Substitutions in a helical minibinder modelled against a cytochrome b5 domain

The starting design was a 69-residue minibinder that rested mainly through its first and fourth helices on a cytochrome b5 heme-binding domain-containing protein from Eumetazoa. All structures and outcomes described here were computed by prediction, and binding was never measured.

Target sequence: MEELPSKQRQFTLDLVSEHSNETSCWIVVNDMVYDVTSFLDKHPGGSDVVLEHAGTDATVAFEDKGHSKYGVKLLEKYIIGELIEVS

Starting binder sequence: SARALLRDAINFFAFFYGDEGARQALNNPEAQRARRDFKREIEEKDLSDEEKVDAMARLIDEIAEILRQ

Predicted complex (target, then binder):
Amino acid sequence: MEELPSKQRQFTLDLVSEHSNETSCWIVVNDMVYDVTSFLDKHPGGSDVVLEHAGTDATVAFEDKGHSKYGVKLLEKYIIGELIEVS
Amino acid sequence: SARALLRDAINFFAFFYGDEGARQALNNPEAQRARRDFKREIEEKDLSDEEKVDAMARLIDEIAEILRQ
């Protein structure tokens, strides 16, 4: 198992889809991959809504919230790499 | 503007914690206080874009902690 290089690792959607649970949760937004597992730990007001997107492309759901450039920059703090197409 | 940044922070919170979590972030008195302090910081300091994003991240974490209680 290789260590991740800096920030520019490449992932297939098949690999991303394996990270769809409470111990490892990745999402794709605009072809970039984010590790958002820390958001799953505890929230007293509701379910883990992000689990509905875990292991999938959440671009539409994220953009439906109406984020500006600051919301996108905030998400970038959790970036782990980019999505590559399988074909 | 500080209001736009607050909206972004709440929308970010809603994506991860749901609409109920976001409603609590808007209505909880301690969360309201945290949001007022954030607004003051943005309005009174000459923050760079990166500093504003860092402040947003801190606000979101603070609200999540408040609501966890």

From the binder's first helix, Phe12, Phe15, Phe16 and Tyr17 reached into a largely hydrophobic site that included the target's Phe39, Val50, Phe62 and Leu74. From the fourth, Lys52, Val53 and Met56 lay along the target helix bearing Tyr70 and Leu74. Around the edge, the binder's Asp19, Asp49 and Asp54 formed salt bridges with the target's Lys65, Lys69 and Lys77, respectively. This design served as the current lead until a mutant overtook it.

The mutant Phe16Tyr + Glu62Arg came out behind in the prediction. Like the phenylalanine, Tyr16 touched the target's Val36, Phe39 and Val50, and it added a backbone hydrogen bond to Val50. Binder position 62 had no steady contact in either form. The cost may have come from placing a hydroxyl among nonpolar groups, although the charge reversal could also have contributed.

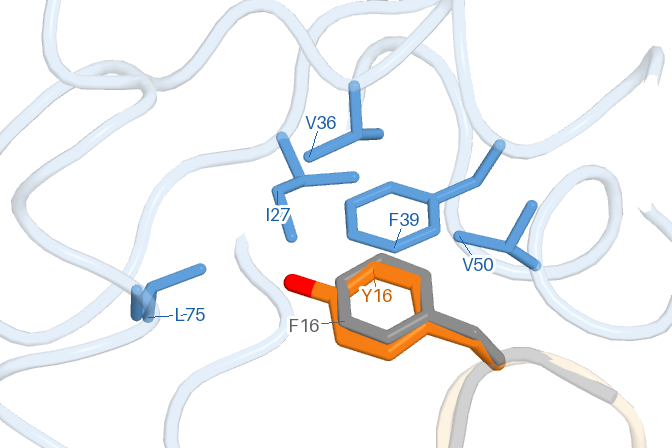
Phe16Tyr is shown with the target's Val36, Phe39 and Val50, the old side chain in gray, the new one in orange and target residues in blue. Throughout, dashed lines are the polar contacts of just the one model drawn; the discussion ignores those that don't recur across predictions.

With Asn11His + Leu67Ala, the prediction stayed about level. His11, in the first helix, kept the asparagine's hydrogen bond to the backbone of the target's Lys65 but no longer packed against that residue. Shortening Leu67, in the fourth helix, removed only a glancing approach to the target's His43 and Pro44. Neither original side chain appeared essential.

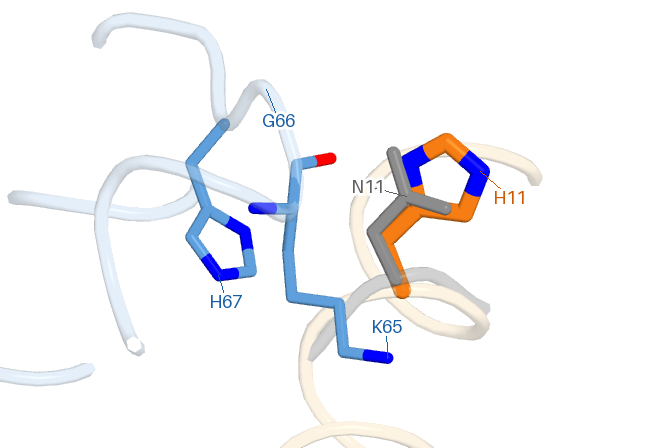
Asn11His is shown beside the target's Lys65, Gly66 and His67.

Ala14Val + Phe16Trp finished behind the current lead. Val14 sat more firmly against the target's Lys65 than alanine had, and Trp16 retained the target's Val36, Phe39 and Val50 as neighbours. However, the binder's Phe12 lost its packing on the target's Phe39, suggesting that the larger ring may have crowded the site.

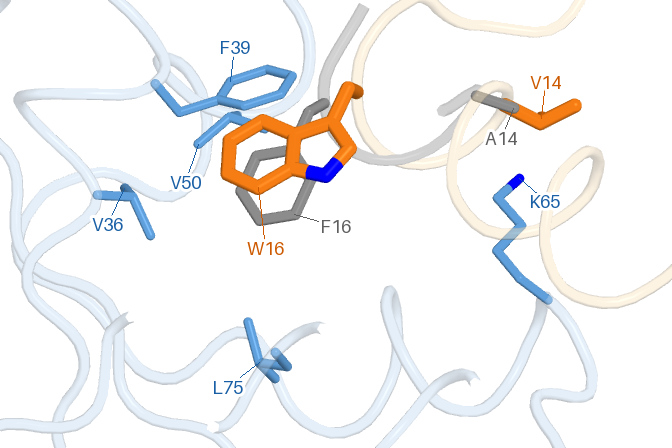
Ala14Val and Phe16Trp are shown with the target's Val36, Phe39, Val50 and Lys65.

Gly21Asp + Ala57Glu came out ahead in the prediction and became the current lead. Gly21, in the second helix, had only grazed the target's His43, whereas Asp21 hydrogen-bonded to it. In the fourth helix, Ala57 had simply rested on the target's Lys77. Glu57 formed salt bridges with the target's Lys42 and Lys77, hydrogen-bonded to Tyr78 and packed on Leu74. Both carboxylates thus found partners on a lysine- and histidine-bearing rim, a plausible source of the gain, though their separate shares were unknown.

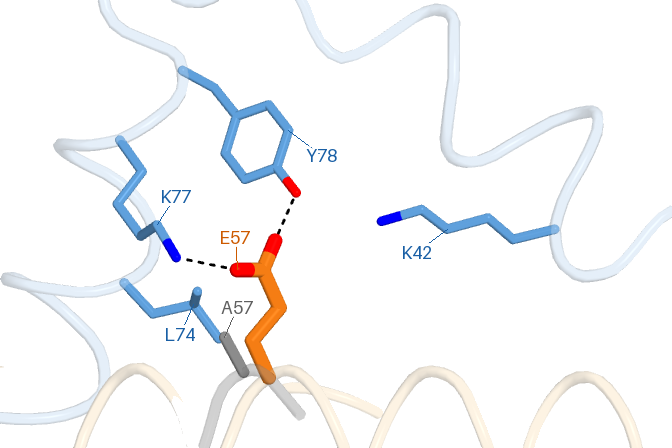
Ala57Glu is shown among the target's Lys42, Leu74, Lys77 and Tyr78.

The prediction placed Lys52Ile + Met56Thr behind the new lead. Ile52 packed on the target's Tyr70, as lysine had. Met56 had covered both Tyr70 and Leu74 of the target, but the short threonine scarcely reached Leu74. That lost nonpolar cover was a likely cause, and both new residues were also beta-branched, a shape that helices tend to disfavor.

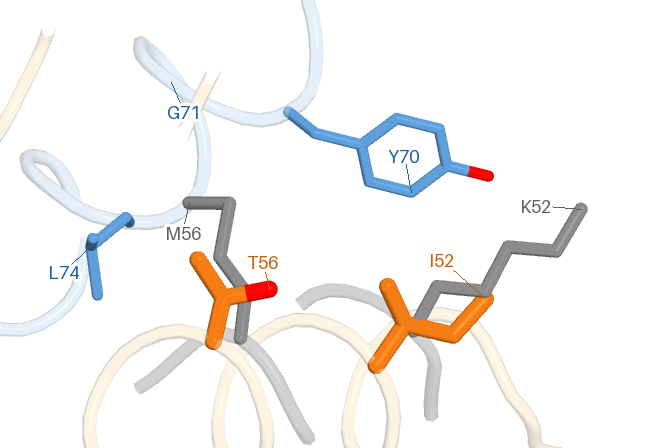
Lys52Ile and Met56Thr are shown against the target's Tyr70, Gly71 and Leu74.

Phe12Leu + Phe15His fell far behind, and the model could no longer place the binder with confidence. In the current lead, Phe12 nestled among the target's Phe39, Phe62, His67, Gly71, Leu74 and Leu75, while Phe15 covered a patch including Ile27, Ala61 and Phe62. Shrinking one ring to leucine and making the other polar probably undermined the hydrophobic centre, but there were no reliable new contacts to show which mattered more.

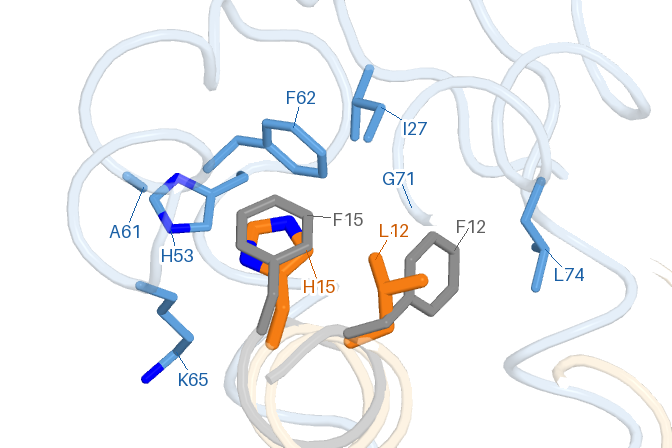
Phe12Leu and Phe15His are shown with the target's Ile27, Ala61, Phe62, Gly71 and Leu74.

Tyr17Phe + Gly18Tyr came out behind. Without its hydroxyl, binder residue 17 lost the hydrogen bond to the backbone of the target's Phe39; it also left Val50, while staying on Phe39, His43 and Gly46. Tyr18, in the loop after the first helix, packed on the target's Val49, which glycine had hardly reached. The missing hydrogen bond, or the loss of glycine's freedom to turn, may have outweighed that addition.

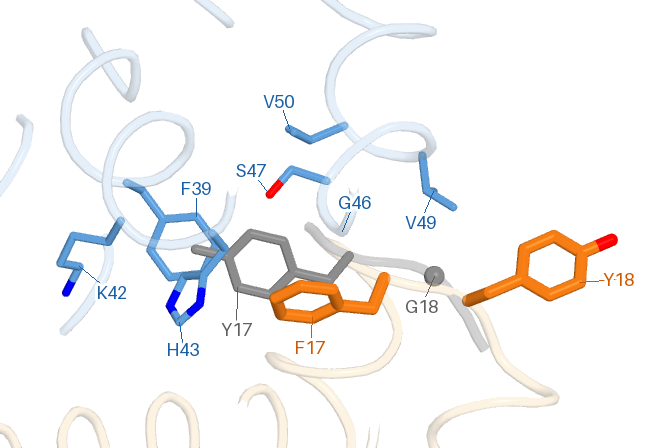
Tyr17Phe and Gly18Tyr are shown near the target's Phe39, His43, Gly46, Val49 and Val50.

Asp54Glu + Met56Gln trailed the current lead by a wide margin. Although it kept the charge, Glu54 did not reproduce the aspartate's salt bridge with the target's Lys77. Gln56 held on to the target's Leu74 but not Tyr70, and the binder's bridges from Asp49 to the target's Lys69 and from Glu57 to its Lys42 also disappeared. As with threonine, a polar residue at position 56 seemed a poor substitute for methionine.

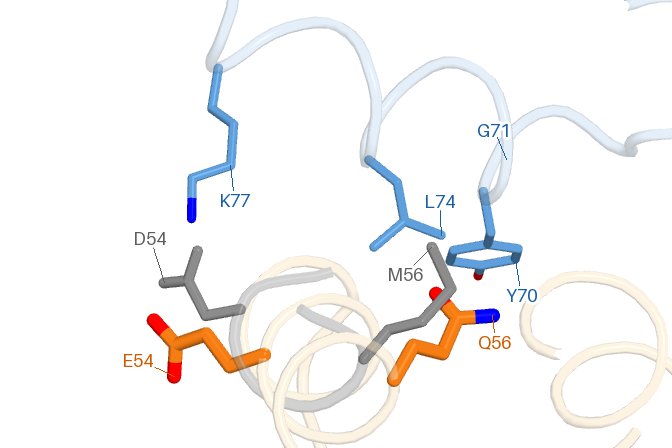
Asp54Glu and Met56Gln are shown with the target's Tyr70, Leu74 and Lys77.

Ile10Leu + Lys52Met drew roughly even in the prediction. Binder position 10, in the first helix, had no steady hold on the target before or after. Met52 took over the lysine's packing on the target's Tyr70, which suggested that this contact did not depend on a positive charge.

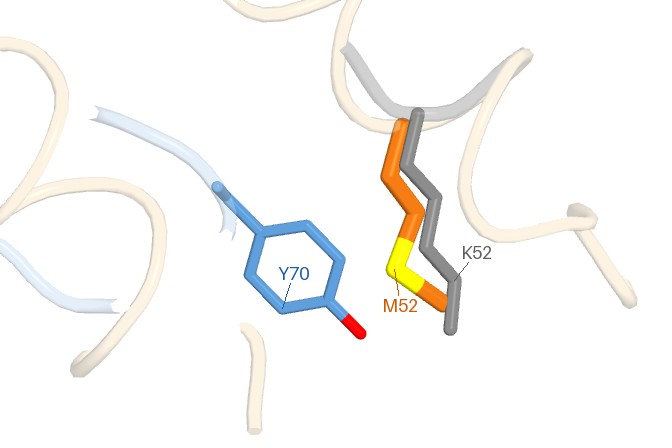
Lys52Met is shown beside the target's Tyr70.

For Asp8Trp + Phe12Thr, the prediction came out far behind. Asp8, in the first helix, had hydrogen-bonded to the side chain and backbone of the target's Ser68; tryptophan lay against Ser68 and Tyr70 without those bonds. Thr12 only skimmed the target's Gly71 and Leu74, leaving the phenylalanine's pocket mostly empty. Together with the Leu12 mutant, this pointed to a need for a large ring there, although neither substitution was tested alone.

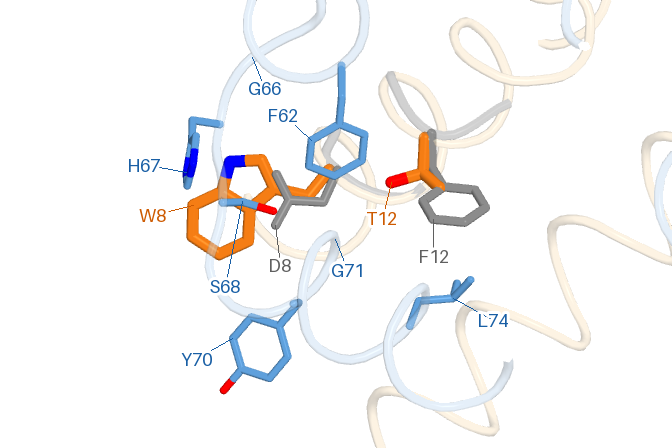
Asp8Trp and Phe12Thr are shown with the target's Phe62, Ser68, Tyr70, Gly71 and Leu74.

Phe13Met + Phe15Met ended neither clearly ahead nor behind. Phe13 had made only a marginal approach to the target's His43, and Met13 made no steady contact. Met15 gave up the target's Ile27 and Ala58 and a backbone hydrogen bond to His53, yet still packed on His53, Ala61, Phe62 and Lys65. In this setting, a flexible nonpolar chain apparently covered enough of the ring's footprint.

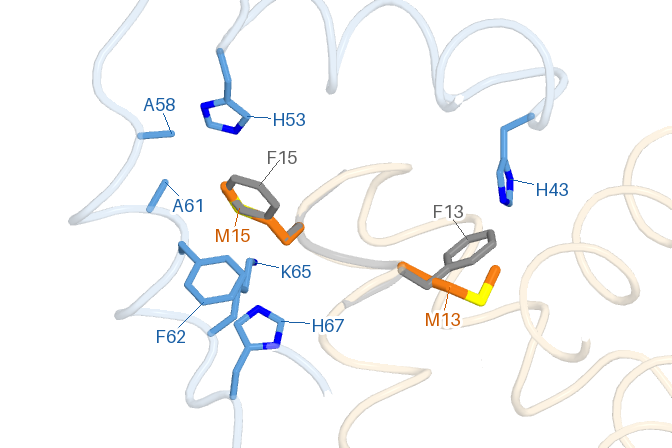
Phe13Met and Phe15Met are shown with the target's His43, His53, Ala61, Phe62 and Lys65.

Ile60Val + Leu67Met likewise came out about level. Both positions lay in the fourth helix, at the margin of the interface. Val60 lost a faint contact with the target's Leu74, and Met67 brushed its His43 much as leucine had. A few contacts elsewhere lapsed, including the bridge from the binder's Glu57 to the target's Lys42, without an evident penalty.

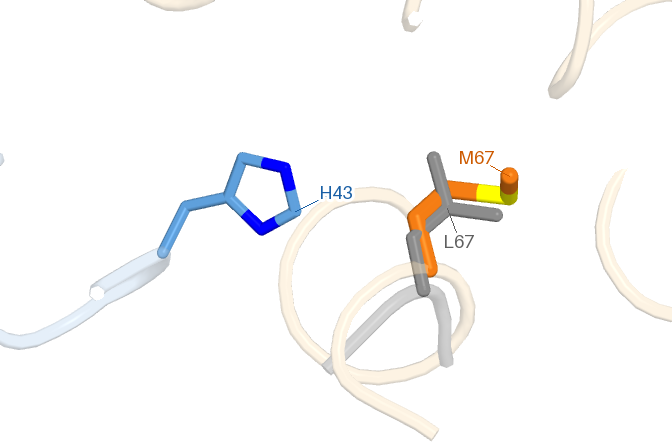
Leu67Met is shown near the target's His43.

Phe16Tyr + Val53Glu landed far behind in the prediction, with no dependable arrangement of the complex. In the current lead, Phe16 was surrounded by the target's Ile27, Val36, Phe39, Val50 and Leu75, and Val53 rested on its Tyr70, Lys73 and Leu74. Tyr16 had accompanied a smaller setback earlier, so a charge pressed against nonpolar surface at position 53 may have deepened the loss, though the background also differed.

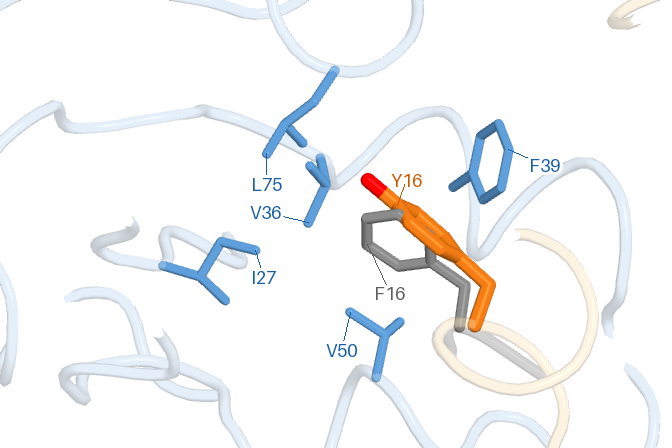
Phe16Tyr is shown among the target's Ile27, Val36, Phe39, Val50 and Leu75.

Gly18Phe + Asp49Val also came out well behind. Phe18 packed on the target's Val49, as tyrosine had. At the start of the fourth helix, the binder's new valine touched the target's Tyr70 and Lys73 but could not replace the aspartate's salt bridge to Lys69 or hydrogen bond to Tyr70. The binder shifted on the target, perhaps because that polar anchor was gone, perhaps because the loop again had to accommodate a ring.

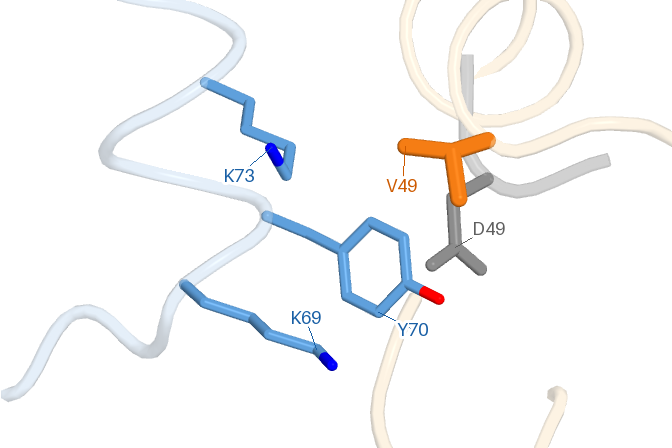
Asp49Val is shown with the target's Lys69, Tyr70 and Lys73.

The prediction put Phe15Met + Glu65Arg behind the current lead. This time Met15 retained only the target's Phe62 from the broad patch that phenylalanine had covered. In the fourth helix, Glu65 had lain just within reach of the target's Lys42, and Arg65 had no steady contact. Since Met15 had been tolerated before, the positive charge near that lysine may have been responsible, or methionine may have fitted less reliably than the ring.

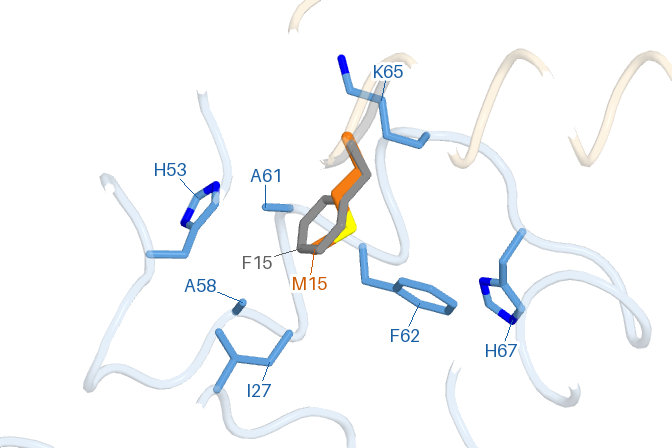
Phe15Met is shown with the target's Ile27, His53, Ala61, Phe62 and Lys65.

Phe16Ile + Asp61Phe moved ahead in the prediction and took over as the current lead. Ile16 kept its packing on the target's Phe39 and Val50 and the backbone hydrogen bond to Val50, while giving up Ile27, Val36 and Leu75. In the fourth helix, Phe61 traded the aspartate's salt bridge with the target's Lys42 for packing on Phe39, still lying against the lysine. A compact residue at 16 and a new ring at 61 may have enclosed the target's Phe39 more comfortably, but the gain belonged to the pair.

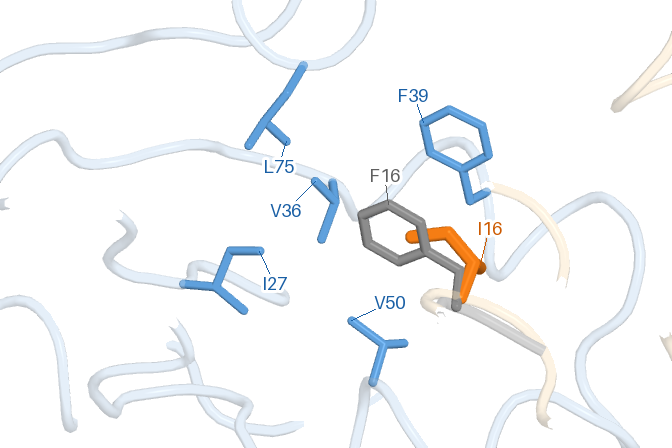
Phe16Ile is shown with the target's Ile27, Val36, Phe39, Val50 and Leu75.

Glu57Asp + Ile60Pro came out far behind that lead. The shorter Asp57 kept the hydrogen bond to the target's Tyr78 and touched Leu74 and Lys77, but lost the salt bridge to Lys77. Pro60 lost the isoleucine's slight contacts with the target's Phe39 and Leu74. Because valine had been tolerated there, proline's disruption of helical backbone hydrogen bonding was a likelier problem than those contacts.

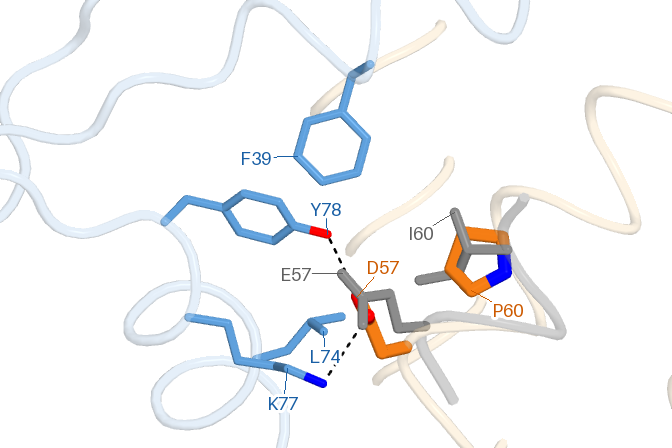
Glu57Asp and Ile60Pro are shown with the target's Phe39, Leu74, Lys77 and Tyr78.

The best design overall carried Phe16Ile + Gly21Asp + Ala57Glu + Asp61Phe. It came out far ahead of the starting design in the prediction, with a confidently modelled interface.

Final binder sequence: SARALLRDAINFFAFIYGDEDARQALNNPEAQRARRDFKREIEEKDLSDEEKVDAMERLIFEIAEILRQ

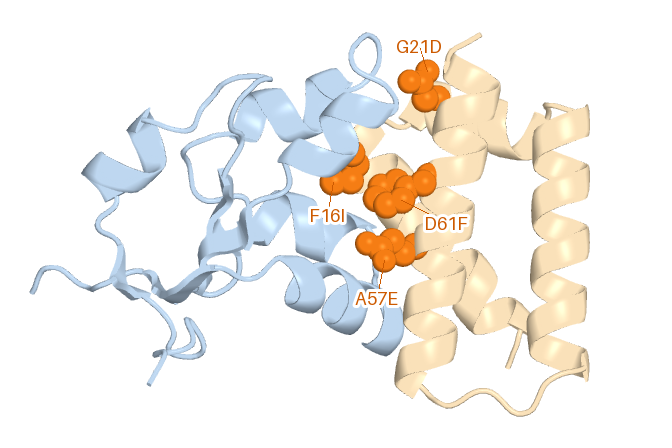
The whole final complex is shown with the target in pale blue, the binder in pale orange and the side chains that differ from the start as orange spheres.

The predictions favored a hydrophobic centre with well-placed polar groups around it. On the binder, this meant phenylalanine at 12, phenylalanine or less reliably methionine at 15, and isoleucine at 16 paired with phenylalanine at 61, together covering the target's Phe39, Val50 and Phe62. Nonpolar Val53 and Met56 suited the target's Tyr70 and Leu74. At the rim, the favored designs had Asp8 for the target's Ser68, Tyr17 for its Phe39 backbone, Asp21 for its His43, Asp49 for its Lys69, and Asp54 and Glu57 for its Lys77, where side-chain length seemed to matter as well as charge. Binder positions 10, 11, 13 and 67 tolerated the changes tried.

Most of this evidence came from paired substitutions. With that caution, the predictions argued against smaller residues at binder position 12, tyrosine or tryptophan at 16, polar residues at 15, 53 or 56, rings in place of Gly18, removal of the acids at 8 and 49, and proline within the fourth helix.